Substitutions in a nanobody directed at a DUF1801 domain-containing protein

The target was a DUF1801 domain-containing protein from an unclassified Roseateles, possibly a single domain of it. Its site combined a largely hydrophobic helical face with a neighboring loop, bordered by charged residues.

Target sequence: MILTAAKTPDEYIACHRAGSWQRVYAEALRAVVHESAPQLEERLKWGHLVYFNAADEPVLLIRIEPQRLLFGFWQGQRLRHIEPQLRPGGKYQMATLELREGTVLDRAEMLQLVAEAAELGWDQG

Starting nanobody: QVQLQESGGGLVQAGGSLRLTCALSERPRSINLVGWFRQPPGKEREFVASLRWRDGGTHYTDSVKGRFTISRDNAENTLYLQMNSLKTEDTAVYYCAAGVLVGSTRPGDYQYWGQGTQVTVSS

The two are predicted to dock like this:
């Protein structure tokens, strides 16, 4: 029943067609997260990739969709000075970067975005 | 899907020139950075040059600045590497690569690769 459903982050990525633009972007961002914030724990949660801090709080997500890829941040409204295209929405202070085929991503910006996201605490006002 | 094919490698004397060509079978909109890497004998693959597809911005590793020029032909989906004043230490397999993150010099950040073309510089 669940056998075709991914059970790990690697399986989540592998369930998508190799070479599809969403998978290519997701793999690139996954590598950025591992480089920039190695302290975060990568999990398959709620049907997509979610990264948790040491307090077991979600920090960011990577979600592949048929027409887009979502790079979402639980404290994303506090990160808009780095990436103004983060769109507020959802619970808490969430904001999401919506990627489409052809979205240009800068490596240095993405590393900074993830690093700052990983340092944001829930006790900040 | 996107396929990259290098050509133009060969044997050349030190001080000589070669021009490498990389043909891309198509240009999906997700390709934002293209570049050249090389793998010298017994060494890991290393960055040579990159070009941002949208605006043409270029970046070079220090050892090739002033000698190598990366360029493109938009109409032909073709990337070039003009290599002048070649040295024996330029001997390597040269790879064309493409990726979605701009500003990267790391092989792991490039998603599409050619099979490589050998460049041998003799003294």
């Amino acid at each position: 029943m669940i056998l075709t459903a991914a059970k790990t982050p690697d399986e989540y990525i592998a369930c998508h067609r190799a070479g599809s633009w969403q998978r290519v972007y997701a793999e690139a961002l996954r590598a950025v997260v591992h480089e920039s914030a190695p302290q975060l724990e990568e999990r398959l949660k709620w049907g997509h990739l979610v990264y948790f801090n040491a307090a077991d709080e979600p920090v960011l997500l990577i979600r592949i969709e048929p027409q887009r890829l979502l790079f979402g941040f639980w404290q994303g409204q506090r990160l808009r000075h780095i990436e103004p295209q983060l769109r507020p929405g959802g619970k808490y202070q969430m904001a999401t970067l919506e990627l489409r085929e052809g979205t240009v991503l800068d490596r240095a910006e993405m590393l900074q975005l993830v690093a700052e996201a990983a340092e944001l605490g829930w006790d900040q006002g | 899907q996107v396929q990259l094919q290098e050509s133009g490698g060969g044997l050349v004397q030190a001080g000589g020139s070669l021009r490498l060509t990389c043909a891309l079978s198509e240009r999906p909109r997700s390709i934002n950075l293209v570049g050249w890497f090389r793998q010298p004998p017994g060494k890991e693959r290393e960055f040579v040059a990159s070009l941002r597809w949208r605006d043409g911005g270029t970046h070079y590793t220090d050892s090739v600045k002033g000698r190598f020029t990366i360029s493109r032909d938009n109409a032909e989906n073709t990337l070039y590497l003009q290599m002048n004043s070649l040295k024996t230490e330029d001997t390597a397999v040269y790879y064309c690569a493409a990726g979605v993150l701009v500003g990267s010099t790391r092989p792991g950040d490039y998603q599409y690769w050619g099979q490589g073309t050998q460049v041998t510089v003799s003294s």

Residues are numbered sequentially along each chain, without an antibody numbering scheme. All complexes were modeled, and the binding outcomes were predicted from them rather than measured.

In the starting complex, the binder's CDR3 supplied most of the interface. Its Val100, Leu101 and Gln111 lay against target Tyr25, Ala28 and Val24, respectively, and its Val102 paired with the target backbone. Binder Arg106 and Asp109 formed salt bridges with target Glu35 and Arg107. CDR1 and CDR2 met the target loop from Glu101 to Val104.

1. R29K+S104E altered binder Arg29 in CDR1, which packed and formed a salt bridge with target Glu101, and Ser104 in CDR3, which grazed target Arg107. The pair was predicted to be deleterious relative to the starting design. Lys29 kept the packing without the salt bridge, Glu104 found no stable partner, and binder Val102 lost its packing against target Val104 and Asp106. Either substitution could have been responsible.

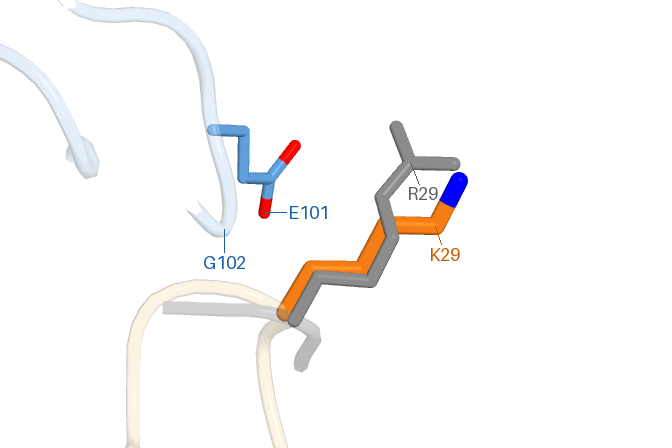
Binder R29K beside target Glu101 and Gly102, with the old side chain in gray, the new one in orange and target residues in blue. Each close-up shows one of several predicted models, with close polar atoms joined by dashes; the text counts only contacts that most of the models share.

2. L101Y+D109L replaced two CDR3 residues: Leu101, which rested on target Ala28 and Leu105, and Asp109, the partner of target Arg107. This variant was expected to reduce affinity greatly. No reliable binding mode emerged, so crowding by the tyrosine ring and loss of the salt bridge remained only possible explanations.

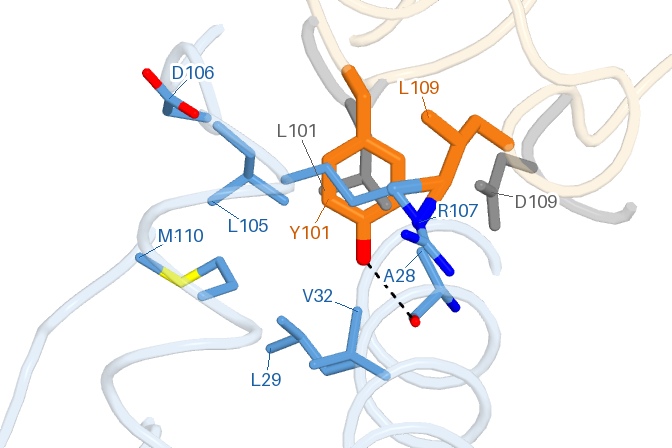
Binder L101Y+D109L with nearby target residues, including Ala28, Val32, Leu105 and Arg107.

3. G103D added a carboxylate at CDR3 Gly103, which had only marginal contact with target Arg107. It was predicted to be strongly deleterious. Asp103 sat near the like charge of target Asp106, suggesting repulsion, although the loop may also have needed glycine's small size or backbone freedom.

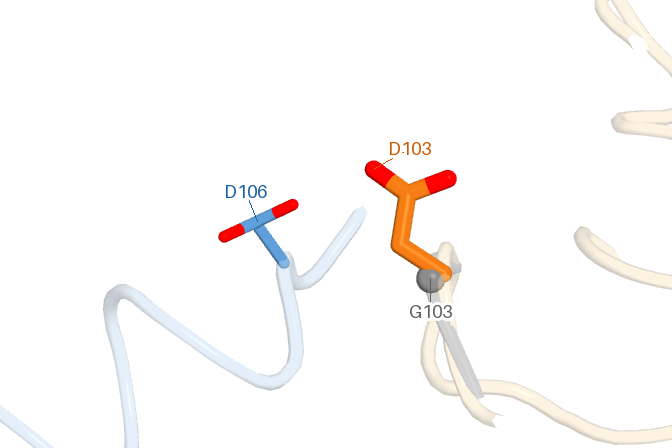
Binder G103D next to target Asp106.

4. S30D+G103Y changed CDR1 Ser30, which lay against target Tyr25, together with binder Gly103 at the fringe of target Arg107. A large reduction in affinity was expected. The nanobody could not be placed with confidence, leaving no contacts by which to separate the added charge from the added bulk.

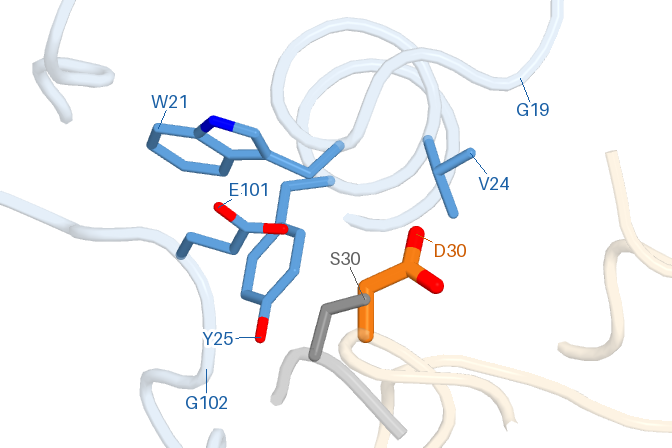
Binder S30D among target residues including Trp21, Val24, Tyr25 and Glu101.

5. S30G+L101F removed the binder side chain that touched target Tyr25 and enlarged the one that touched target Ala28 and Leu105. The combination was predicted to be deleterious. Gly30 made a backbone hydrogen bond to target Tyr25, and Phe101 additionally reached target Leu29, Val32 and Arg107. A poorly fitting ring or a more flexible CDR1 may have outweighed the broader contact.

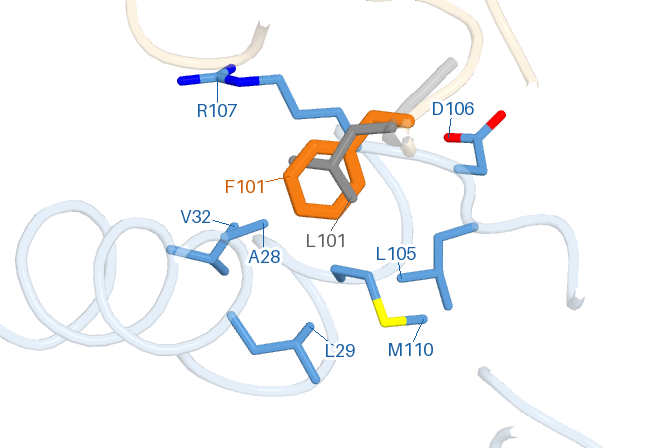
Binder L101F facing target residues including Ala28, Leu29, Val32 and Leu105.

6. G103Y alone placed an aromatic ring where the binder's glycine had skimmed target Arg107. Its effect was predicted to be strongly deleterious, and the complex had no dependable geometry. This substitution was thus sufficient to produce an outcome like that of variant 4. Since acidic and aromatic replacements both fared badly, the position probably required glycine's compactness or flexibility.

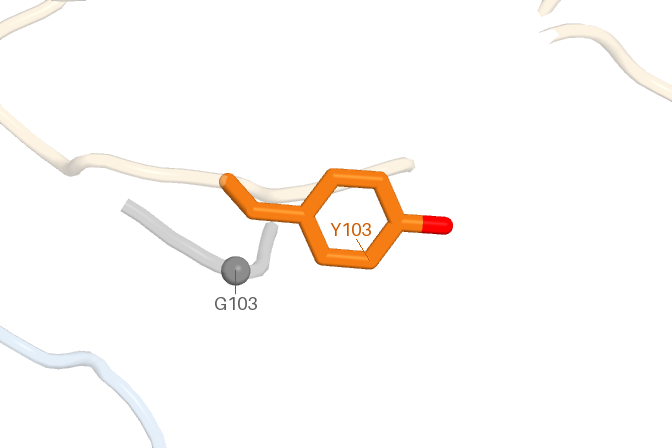
Binder G103Y, with no target residue near enough to be drawn.

7. S30G+D109H exchanged binder Ser30, which contacted target Tyr25, and binder Asp109, which paired with target Arg107. The substitutions were expected to reduce affinity sharply. The bound arrangement was uncertain. Histidine lacks aspartate's negative charge, making loss of the salt bridge a plausible cause, though Gly30 may have contributed.

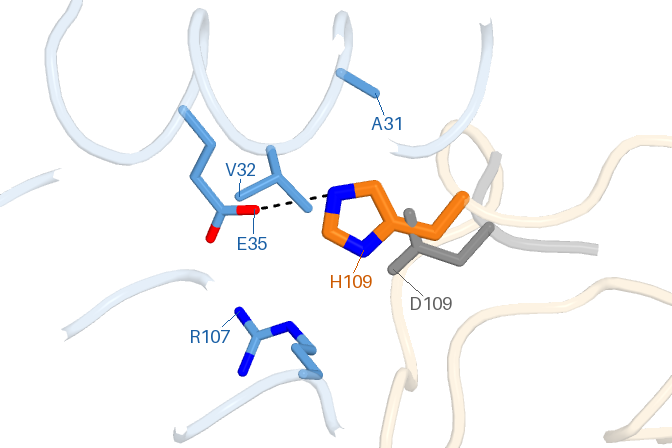
Binder D109H near target Ala31, Val32, Glu35 and Arg107.

8. D109I+Y112F removed the binder carboxylate facing target Arg107 and the hydroxyl of CDR3 Tyr112, a residue that brushed target Gly19 and Val24. The variant was predicted to be strongly deleterious, and the starting design remained the running best. No trustworthy contacts could be assigned, but the lost charge seemed a likelier cause than the conservative aromatic change.

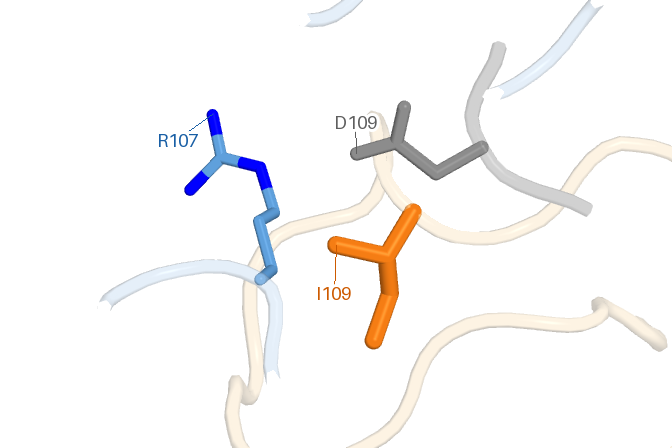
Binder D109I beside target Arg107.

9. R54Y+L101M replaced CDR2 Arg54, which hydrogen-bonded to the backbone of target Gly102, and binder Leu101, which lay on target Ala28 and Leu105. The pair was predicted to be beneficial and was carried forward as the running best. Tyr54 packed against target Val104, while Met101 extended to target Leu29, Val32 and Arg107. Binder Val100 also gained packing with target Val24, as did binder Asp109 with target Arg107. Better nonpolar coverage was a plausible reason, but this variant alone could not assign it to either substitution.

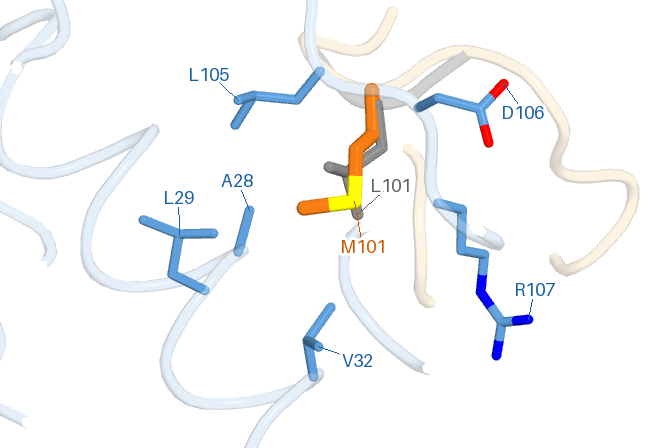
Binder L101M with target residues including Ala28, Leu29, Val32, Leu105 and Arg107.

10. M101F+Y112M changed binder Met101, nestled among target Ala28, Leu29, Val32, Leu105 and Arg107, and binder Tyr112, at the edge of target Gly19 and Val24. Against the new running best, it was expected to reduce affinity greatly. No convincing placement was found. As in variant 5, a rigid ring may have fitted poorly at position 101, although the loss of Tyr112 could also have mattered.

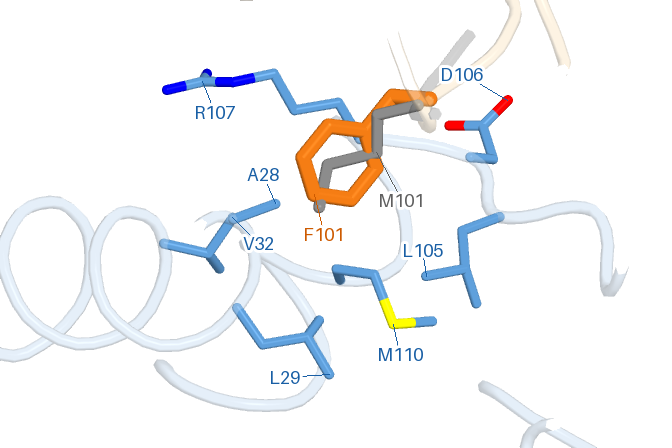
Binder M101F amid target residues including Leu29, Val32, Leu105 and Met110.

11. V102Q+R106Q introduced two glutamines into CDR3. Binder Val102 had packed against target Val104 and Asp106, while binder Arg106 had bridged to target Glu35 and lain against the like-charged target Arg107. The result was predicted to be strongly deleterious. Gln102 retained the backbone hydrogen bonds to target Leu105 and Arg107 but lost contact with Asp106, and Gln106 made no salt bridge. Any relief of repulsion between the arginines apparently failed to compensate.

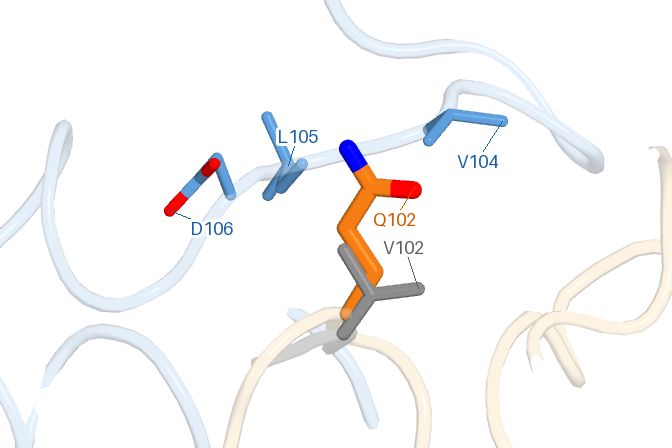
Binder V102Q alongside target Val104, Leu105 and Asp106.

12. V102M alone lengthened the binder side chain lying over target Val104 and Asp106. It was expected to reduce affinity markedly. Like glutamine, methionine kept the backbone pairing and the Val104 contact but no longer packed against Asp106. Hydrophobicity thus appeared insufficient, and valine's short, β-branched shape may have supported the extended backbone that paired with the target.

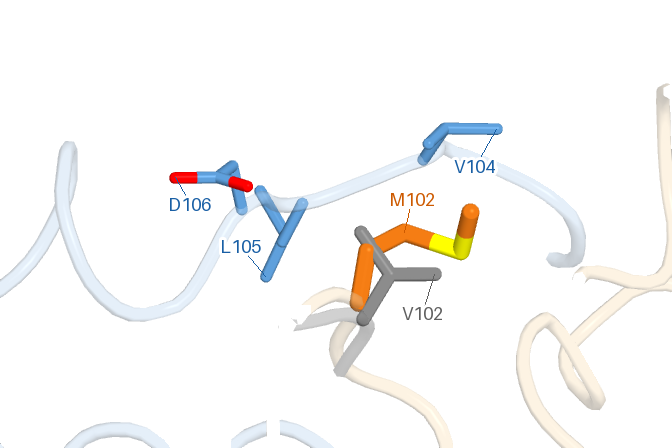
Binder V102M opposite target Val104, Leu105 and Asp106.

13. G103N+Y112K altered two peripheral binder residues, Gly103 near target Arg107 and Tyr112 near target Gly19 and Val24. A strongly deleterious effect was predicted. Asn103 hydrogen-bonded to target Asp106, whereas Lys112 had no persistent contact. Elsewhere, packing appeared at target Gly19 and Met110, but binder Ser30 and Val100 lost their contacts with target Tyr25 and Val24, respectively. These scattered changes suggested that the nanobody had shifted on the helix.

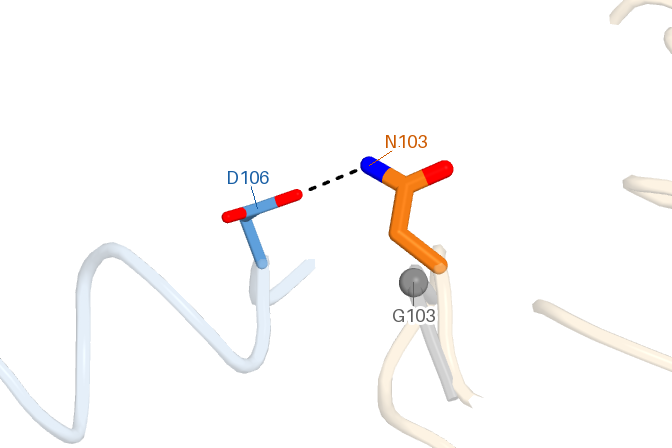
Binder G103N beside target Asp106.

14. S104A+D109F replaced binder Ser104, in faint contact with target Arg107, and binder Asp109, which packed and formed a salt bridge with that arginine. The pair was expected to reduce affinity substantially. Ala104 remained peripheral, Phe109 spread over target Ala31, Val32, Glu35 and Arg107, and binder Arg106 stopped packing against target Arg107. The added aromatic surface probably could not replace the charge pair.

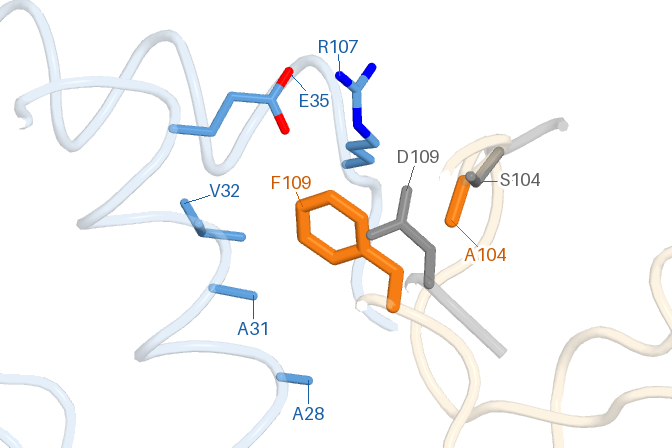
Binder S104A+D109F with target Ala28, Ala31, Val32, Glu35 and Arg107.

15. R29I changed CDR1 Arg29, which in the running best packed against target Glu101 without a salt bridge. The substitution was predicted to be neutral and was not retained. Ile29 touched target Glu101 and Gly102, suggesting that an aliphatic side chain could supply comparable packing without a positive charge.

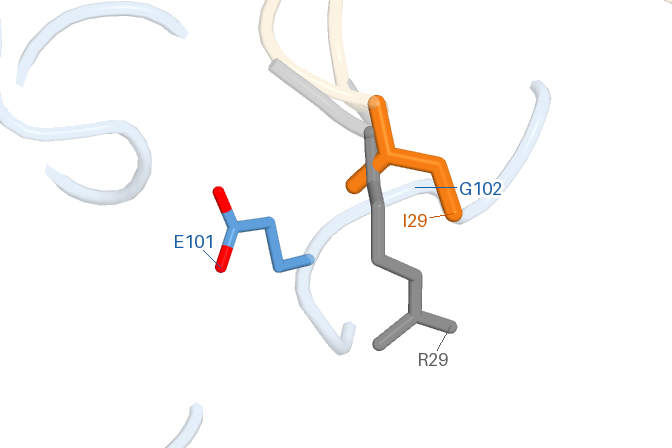
Binder R29I next to target Glu101 and Gly102.

16. G103N+D109E gave a side chain to binder Gly103, which just reached target Arg107, and lengthened binder Asp109, that arginine's salt-bridge partner. This variant was predicted to be strongly deleterious. Asn103 again hydrogen-bonded to target Asp106, and binder Met101 gained contact with the same residue. Glu109 preserved the salt bridge but approached the like charge of target Glu35. That repulsion, the loss of glycine or both could have explained the result.

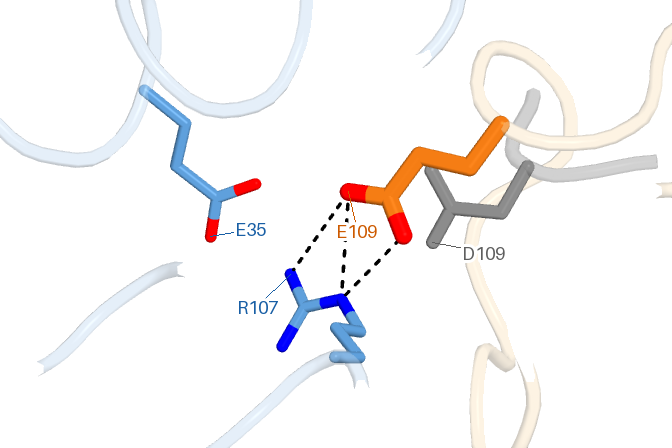
Binder D109E with target Glu35 and Arg107.

17. M101L restored the binder's original leucine where methionine had contacted target Ala28, Leu29, Val32, Leu105 and Arg107. It was expected to enhance affinity, and the variant became the running best. Leu101 touched only Val32, Leu105 and Arg107 of that set. Binder Asn32 lost its hydrogen bond to the backbone of target Thr103, and binder Val102 and Asp109 lost some packing. The contacts did not explain the gain, though leucine's lower flexibility may have helped. With Tyr54 now the sole difference from the start, the benefit in variant 9 was attributable to R54Y.

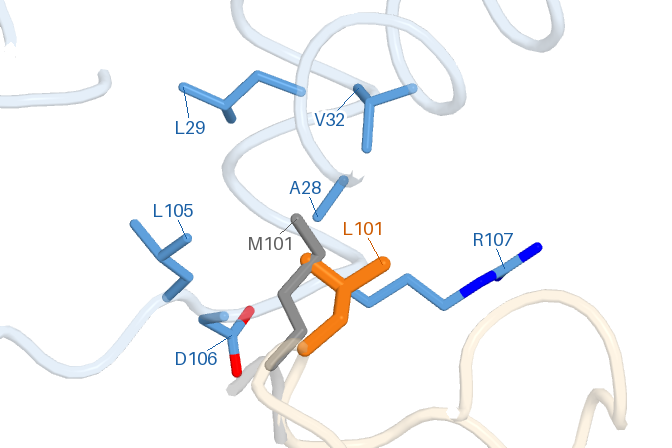
Binder M101L facing target residues including Ala28, Val32, Leu105 and Arg107.

18. Y112E put an acid in place of binder Tyr112, which lightly touched target Gly19 and Val24. It was predicted to be strongly deleterious. Glu112 remained equally peripheral, but binder Ser30 and Val102 lost their packing on target Tyr25 and Val104. Binder Asn32 gained hydrogen bonds to target Tyr25 and Thr103, and binder Gln1 reached target Gly19. The tyrosine may therefore have acted indirectly, by supporting the conformation of CDR3.

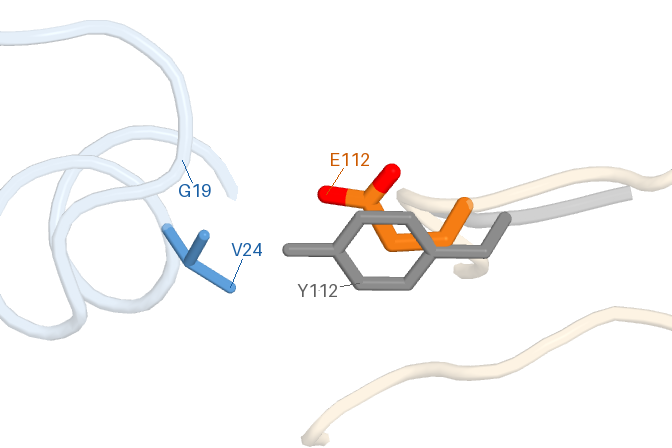
Binder Y112E near target Gly19 and Val24.

The best design overall was variant 17, which carried only R54Y and was predicted to bind better than the starting nanobody.

Final sequence: QVQLQESGGGLVQAGGSLRLTCALSERPRSINLVGWFRQPPGKEREFVASLRWYDGGTHYTDSVKGRFTISRDNAENTLYLQMNSLKTEDTAVYYCAAGVLVGSTRPGDYQYWGQGTQVTVSS

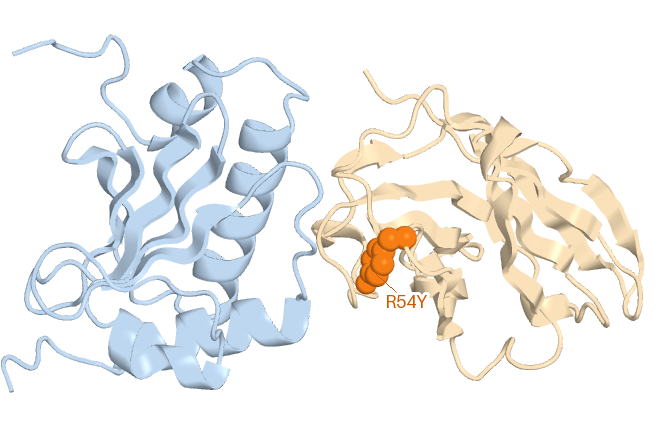
The whole final complex, with the target in pale blue, the binder in pale orange and the substituted Tyr54 side chain as orange spheres.

For this target, the predictions favored a CDR3 with an aliphatic center: leucine at binder position 101 against target Val32 and Leu105, and valine at 102, paired with the backbone of target Leu105 and Arg107, followed by glycine at 103. Around this center, they favored binder Tyr54 against target Val104 and retention of binder Tyr112, despite its slight direct contact. Binder Ser30, Val100 and Gln111 covered target Val24 and Tyr25, while binder position 29 accepted arginine or isoleucine. The preferred designs also kept the salt bridges from binder Arg106 to target Glu35 and from binder Asp109 to target Arg107, although neither binder residue was ever substituted alone.

The predictions disfavored longer side chains at binder position 102, every side chain tried at 103, and an acid at 112. Aromatic rings at 101 and replacements of Asp109 also fared poorly, on the evidence of paired substitutions only. Additional contacts often accompanied weaker predicted binding, so side-chain shape and charge placement appeared to matter more than the extent of contact.